Q: A tryptophan sits on a strand in the binding site of our target, the bacterial ribosomal silencing factor RsfS. The target reads: MQSTELKDFVLDKIDDLKAKNVVVLDVKQQSSITETMIICTGTSKTHVRAIGEHVVVEAKKAGEQPLGVEGRDSSEWVLVDLGDVILHIMQEQTREYYQLEKLWSEHNA

The starting minibinder, 75 residues long, reads: SFKDFLWLVEILRKFVNSDISRSAAKHLIEIYEKILKRVEEEEEDEDVDEEDEEIAERVYEIAEPAIEKLRNILN

Co-folded model of the target and the binder:
């Protein structure tokens, strides 16, 4: 699956489960390991876990075996690495979500 | 803010202290390094106050060992 197609695929899957505050970052020029970061918010640990599991299951069905899935135990912050796309799913109380995206943005400079 | 950076490096330690994959380790190194770069850039301001400098030092104290641990996973 091409990078743009993978991005759209992941966005569709997190939308299926009503992920909140979705941010898409094109990091191709800033990262050596991925092209797109997607950051979203779940309303509870159960919601975060469900979003992550849905993406993993559907990616495997589409032939996009995840390179890594981290943080499922705590479900405060789940990371799904699909290579060209890395998905971050965080609880709303993890307020640093906005700071994470700022690390890759052209902020005031 | 420096406080936001401190919070972020603290919560990321949960991944570092877990049994993470090699791909996640590479990604976390990039995140930590970007945090340190941002802290360094903001410290170059002429009038960073004492509280912010203390917080920035704490960020380095957390992030540098975390990066080292992650790099060891990759070796």
């Amino acid at each position: 699956m091409q990078s743009t197609e993978l991005k759209d695929f992941v966005l569709d899957k997190i939308d299926d489960l009503k992920a909140k505050n979705v941010v898409v970052l094109d990091v191709k020029q800033q990262s050596s390991i991925t092209e797109t970061m997607i950051i979203c918010t779940g309303t509870s640990k159960t919601h975060v876990r469900a979003i992550g599991e849905h993406v993993v299951v559907e990616a495997k069905k589409a032939g996009e075996q995840p390179l890594g899935v981290e943080g499922r135990d705590s479900s405060e912050w789940v990371l799904v690495d699909l290579g060209d796309v890395i998905l971050h799913i965080m609880q709303e109380q993890t307020r640093e979500y906005y700071q994470l995206e700022k690390l890759w943005s052209e902020h005031n400079a | 803010s420096f406080k936001d950076f401190l919070w972020l490096v603290e919560i990321l330690r949960k991944f570092v202290n877990s049994d993470i994959s090699r791909s996640a380790a590479k990604h976390l190194i990039e995140i930590y390094e970007k945090i340190l770069k941002r802290v360094e850039e903001e410290e170059e301001d002429e009038d960073v106050d004492e509280e912010d400098e203390e917080i920035a030092e704490r960020v380095y104290e957390i992030a540098e060992p975390a990066i080292e641990k992650l790099r060891n996973i990759l070796n």

What kind of evidence is there?

A: Every structure and outcome here is a computed prediction, untested by experiment. Each mutant is compared with the parent sequence, meaning the best design so far.

Q: Do D4Q and L8F, in helix 1, give the binder better affinity?

A: No, predicted affinity is poorer. Binder Leu8 rests against target Trp77, while Asp4 has no steady partner. The mutant cannot be placed reliably, so contacts don't explain the loss.

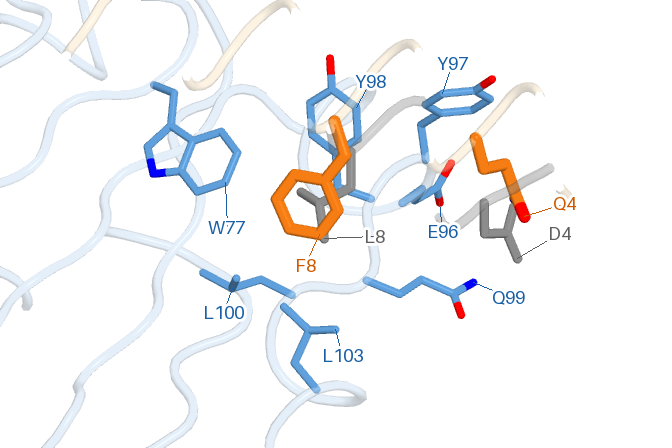
L8F and D4Q near target Trp77 and Gln99, with old side chains gray, new ones orange and target residues blue. These views use one predicted model apiece and draw its polar contacts as dashes; the description keeps to bonds found in a majority of the models.

Q: After L12I, in helix 1, how well does it bind?

A: Less well, the prediction says. Binder Leu12 also meets target Trp77. Branching nearer the backbone may fit badly here, but the mutant's placement is too uncertain to tell.

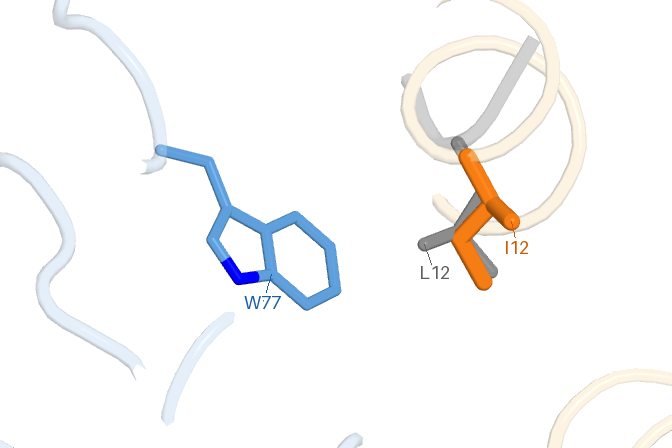
L12I beside target Trp77.

Q: Is the F5L, I20L, R38F mutant tighter or looser?

A: Looser, as modelled. Binder Leu5 reaches target Gln99, and loop residue 20 still meets target Glu70. In helix 2, Phe38 touches target Leu103 but loses arginine's hydrogen bond to the Lys102 backbone, a possible cost.

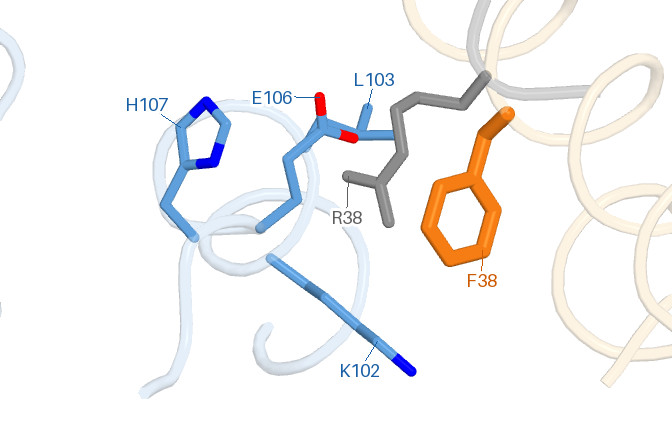
R38F near target Lys102 and Leu103.

Q: Would L8F, I11L and K14R, in helix 1, compromise the hold?

A: Unlikely; the predicted hold stays about the same. Binder Phe8 and Leu11 keep target Trp77 and add Leu100 and Thr94 respectively, and Arg14 preserves the salt bridge to target Glu76. Binder Glu30 loses its hydrogen bonds to target Ser32, perhaps offsetting the gains.

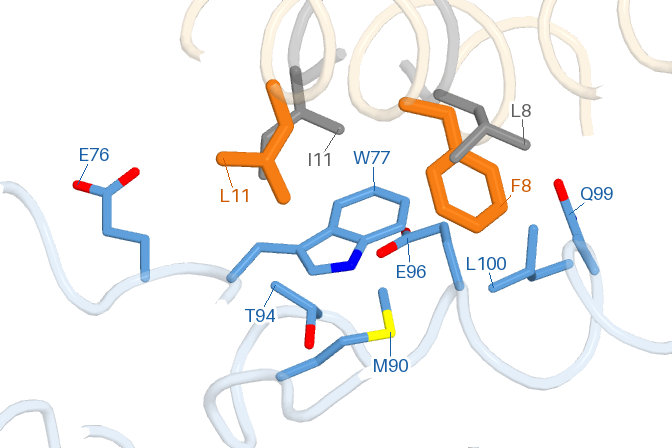
L8F and I11L near target Trp77, Thr94 and Leu100.

Q: Good or bad for binding: S23H, in helix 2?

A: Good, by prediction. Binder His23 keeps serine's hydrogen bond to target Asp81, adds one to the Ile33 backbone, and nestles among Ile33, Leu67, Gly83 and Ile86. A polar ring seems to suit this partly greasy hollow. This becomes the parent sequence.

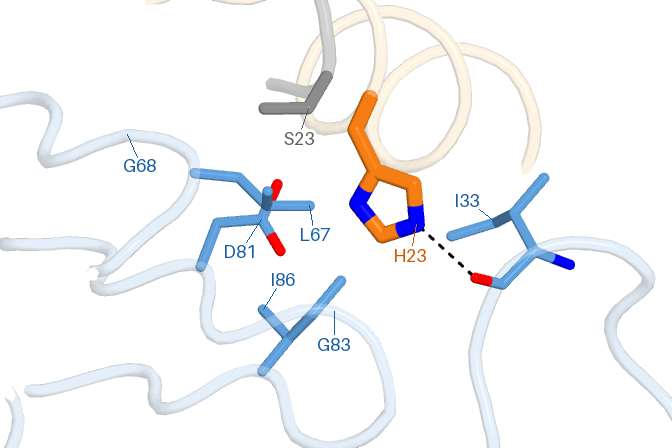
S23H among target Ile33, Leu67 and Asp81.

Q: Is D4E, L8A, F15H, all in helix 1, an upgrade or a downgrade?

A: A predicted downgrade. Binder residue 4 loses the parent's salt bridge to target Arg95, and Ala8 no longer reaches target Trp77. Binder His15 bonds to that tryptophan's backbone but gives up target Gly71 and Leu79. Thinner hydrophobic cover may be responsible.

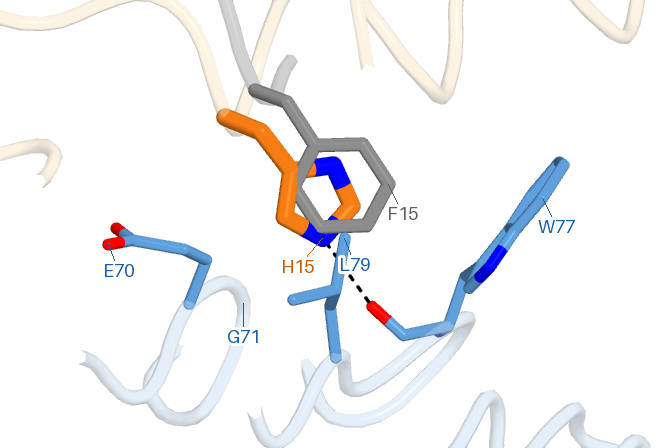
F15H near target Glu70, Gly71, Trp77 and Leu79.

Q: Do D4R, W7D and A24T improve affinity?

A: Yes, computed affinity is far better, and all three carry forward. In helix 1, Arg4 lies along target Tyr97, Tyr98 and Gln99, while residue 7 leaves target Glu96 to hydrogen-bond with Tyr97. In helix 2, Thr24 adds a side-chain bond to target Asp81 and contact with Leu79. Their separate shares are unknown.

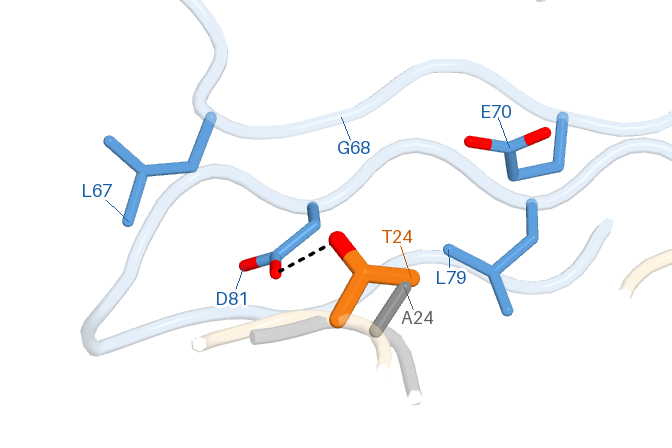
A24T near target Leu79 and Asp81.

Q: How well does it bind after K3E, L28F and E30Y?

A: It is expected to bind less well. Binder residue 3 loses a faint touch on target Tyr97. In helix 2, Phe28 leans on target Leu79 and Tyr30 reaches target Trp104, but glutamate's hydrogen bonds to target Ser31 and Ser32 vanish, and the added bulk may not compensate.

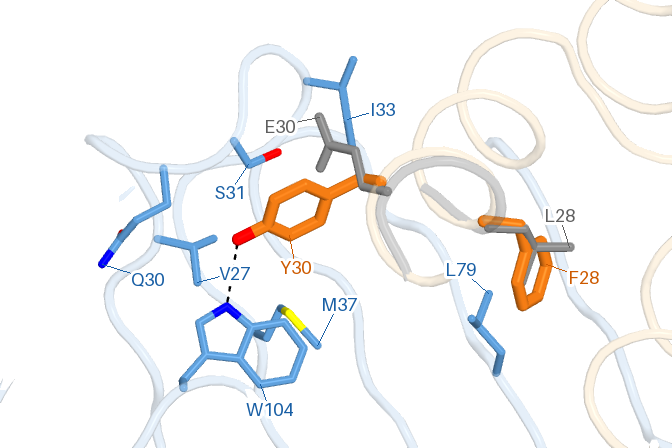
E30Y and L28F near target Ser31, Leu79 and Trp104.

Q: Is K3L, L8S, R38S tighter or looser than the parent sequence?

A: Far looser, in the prediction. Binder residue 3 stays peripheral, Ser8 loses target Trp77, and Ser38 drops the bonds to the target backbone at Lys102 and Leu103. Both serines look too short for these jobs.

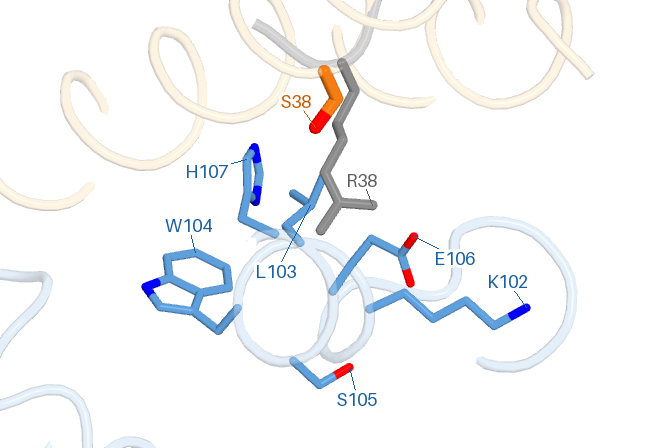
R38S near target Lys102, Leu103 and His107.

Q: Would H27Y, in helix 2, compromise the hold?

A: Unlikely; the modelled hold is about equal. Binder Tyr27 retains histidine's hydrogen bond to target His88 and spreads onto Ile33, Thr34 and Leu79. Binder Thr24 and Glu30 give up contacts, which may cancel the benefit. His27 stays.

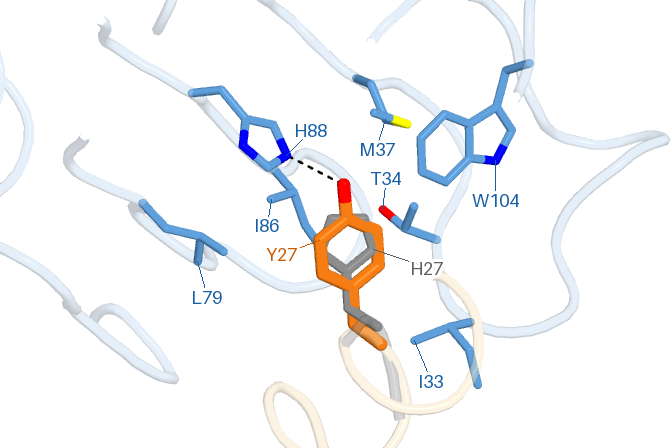
H27Y among target Ile33, Met37, Leu79 and His88.

Q: Are K26R and L28A, in helix 2, good or bad for binding?

A: Bad, as computed. Binder Arg26 meets target Ile33 just as lysine does, and Ala28 loses a glancing contact with target Leu79. These small changes don't clearly explain the result.

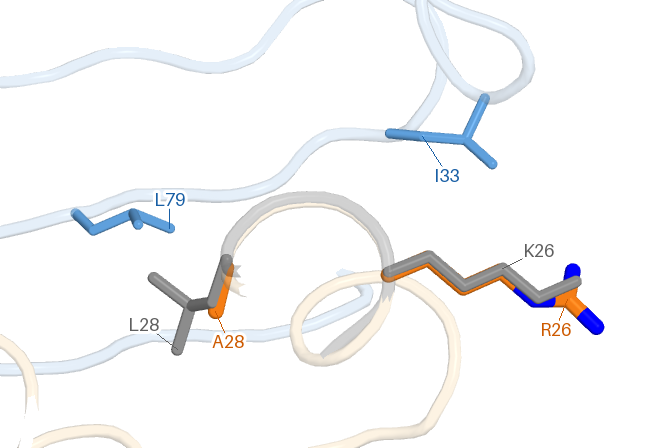
K26R and L28A with target Ile33 and Leu79.

Q: Is D7E an upgrade or a downgrade?

A: A downgrade in predicted binding. Binder Glu7 keeps the hydrogen bond to target Tyr97 and even reaches Tyr98, so the contacts offer no explanation.

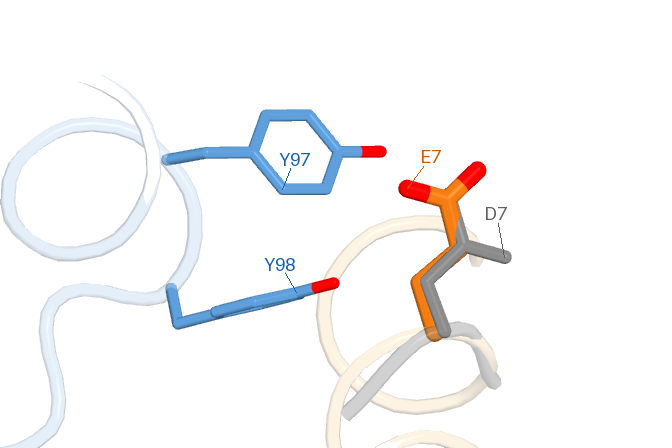
D7E beside target Tyr97 and Tyr98.

Q: Does I20M, in the loop, give better affinity?

A: No, predicted affinity is about equal. Binder Met20 settles against target Glu70, which isoleucine only grazes, but greasy contact with a charged residue probably earns little. Ile20 stays.

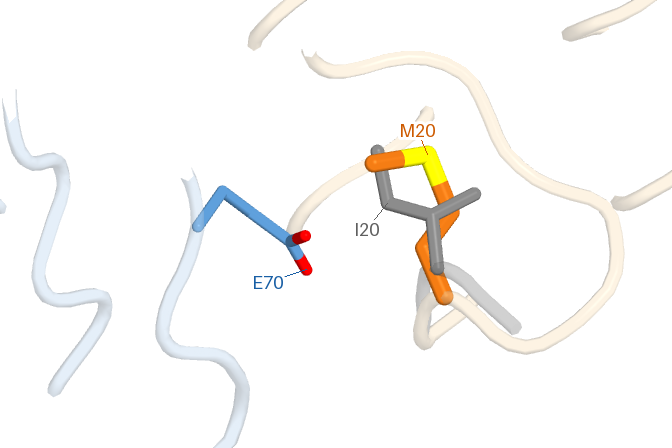
I20M beside target Glu70.

Q: After R4N and F15A, how well does it bind?

A: Far less well, by prediction. Binder Asn4 keeps target Gln99 but loses both tyrosines, and Ala15 loses target Gly71, Trp77 and Leu79. Shortening these side chains apparently strips two patches from helix 1's grip.

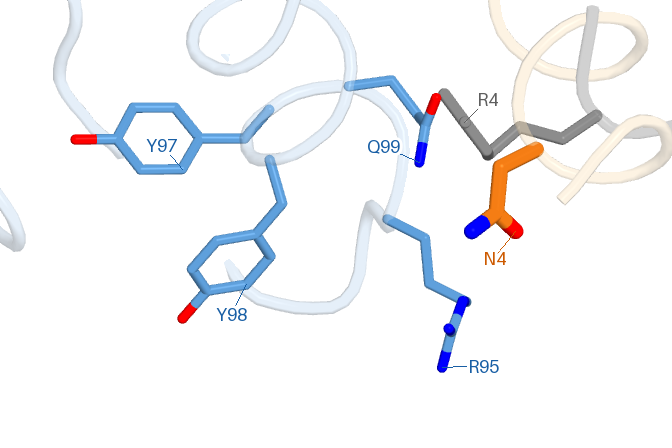
R4N near target Tyr97, Tyr98 and Gln99.

Q: Tighter or looser with L8V and I20V?

A: Looser, as modelled. Binder Val8 touches target Tyr98 but falls short of Trp77, as alanine and serine do. Residue 20 only brushes target Glu70 either way, so position 8 is the likelier cause.

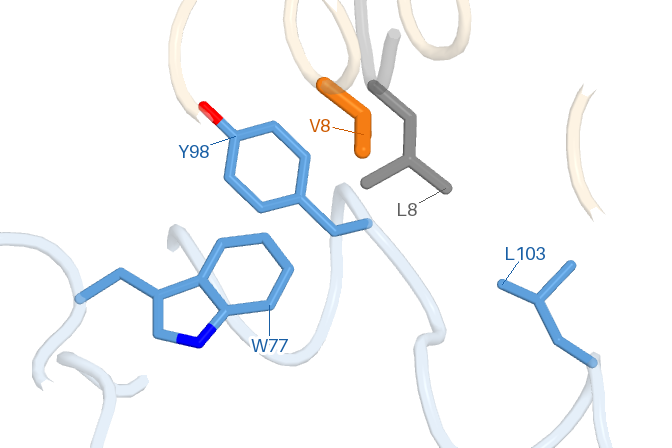
L8V near target Trp77 and Tyr98.

Q: Would I11F and F15W compromise the hold?

A: Unlikely; the hold is predicted to tighten, making this the parent sequence. Binder Phe11 still meets target Trp77 and Tyr98, and Trp15 still covers target Glu70, Gly71, Trp77 and Leu79. Larger rings may fill the same surface more fully, though neither swap appears alone.

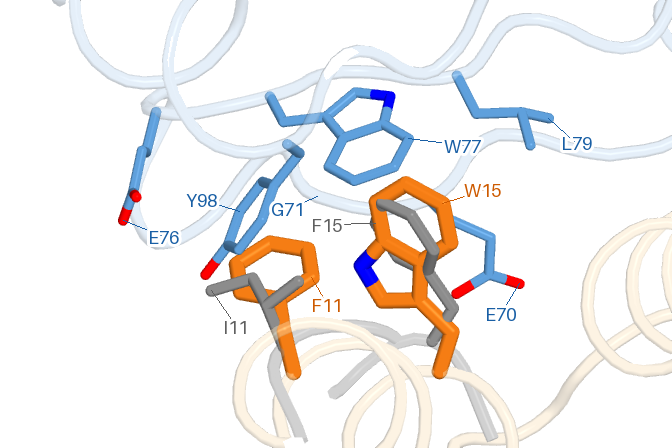
F15W and I11F near target Glu70, Trp77, Leu79 and Tyr98.

Q: Good or bad: D7L with S21H?

A: Bad for predicted binding. Binder Leu7 stays against target Tyr97, and His21, in the loop, touches target Leu67, but each loses its predecessor's hydrogen bond to that partner. Simple contact seems a poor substitute.

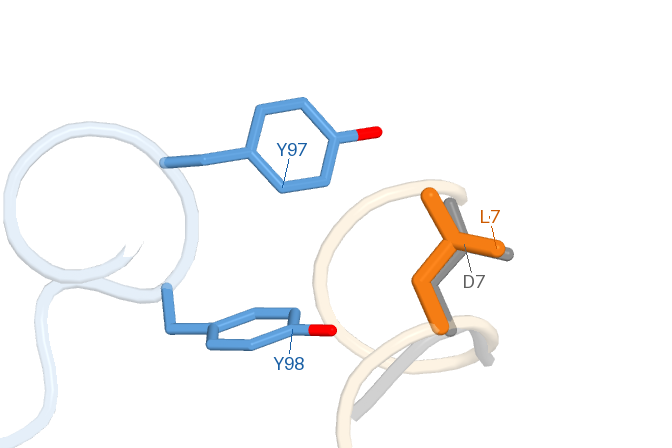
D7L beside target Tyr97 and Tyr98.

Q: Is F5L with I31P an upgrade or a downgrade?

A: A large predicted downgrade. Binder residue 5 loses its slight touch on target Leu103, and residue 31 shifts from target Leu100 to Trp104. Proline probably distorts helix 2, which would fit binder His23 parting from target Ile33.

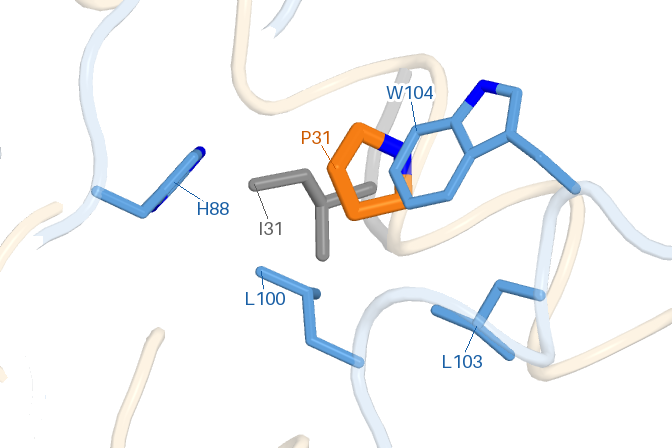
I31P near target Leu100 and Trp104.

Q: Which design is best overall?

A: The one carrying D4R, W7D, I11F, F15W, S23H and A24T. Its interface is modelled confidently, and it is predicted to bind far better than the start. It reads: SFKRFLDLVEFLRKWVNSDISRHTAKHLIEIYEKILKRVEEEEEDEDVDEEDEEIAERVYEIAEPAIEKLRNILN

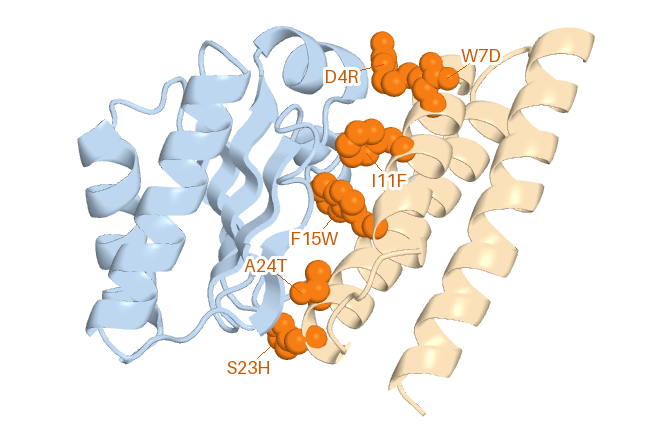
The whole final complex, with the target pale blue, the binder pale orange and side chains that differ from the start as orange spheres.

Q: What does this target want from a binder?

A: The predictions favor hydrophobic cover around target Trp77, from binder leucines at 8 and 12 and large aromatics at 11 and 15. Beside it, they favor binder Arg4 and Asp7 against the target helix bearing Tyr97 and Tyr98.

On helix 2, they favor side chains that both fit closely and hydrogen-bond: His23 and Thr24 at target Asp81, histidine or tyrosine at 27 facing target His88, Glu30 at target Ser31 and Ser32, and Arg38 at the target backbone near Lys102.

They disfavor shrinking binder positions 8 and 15, trading hydrogen bonds for greasy contact, and putting proline in helix 2, though those lessons come from combined swaps. Even the conservative L12I and D7E each lower predicted affinity, and extra contacts alone do not promise a gain.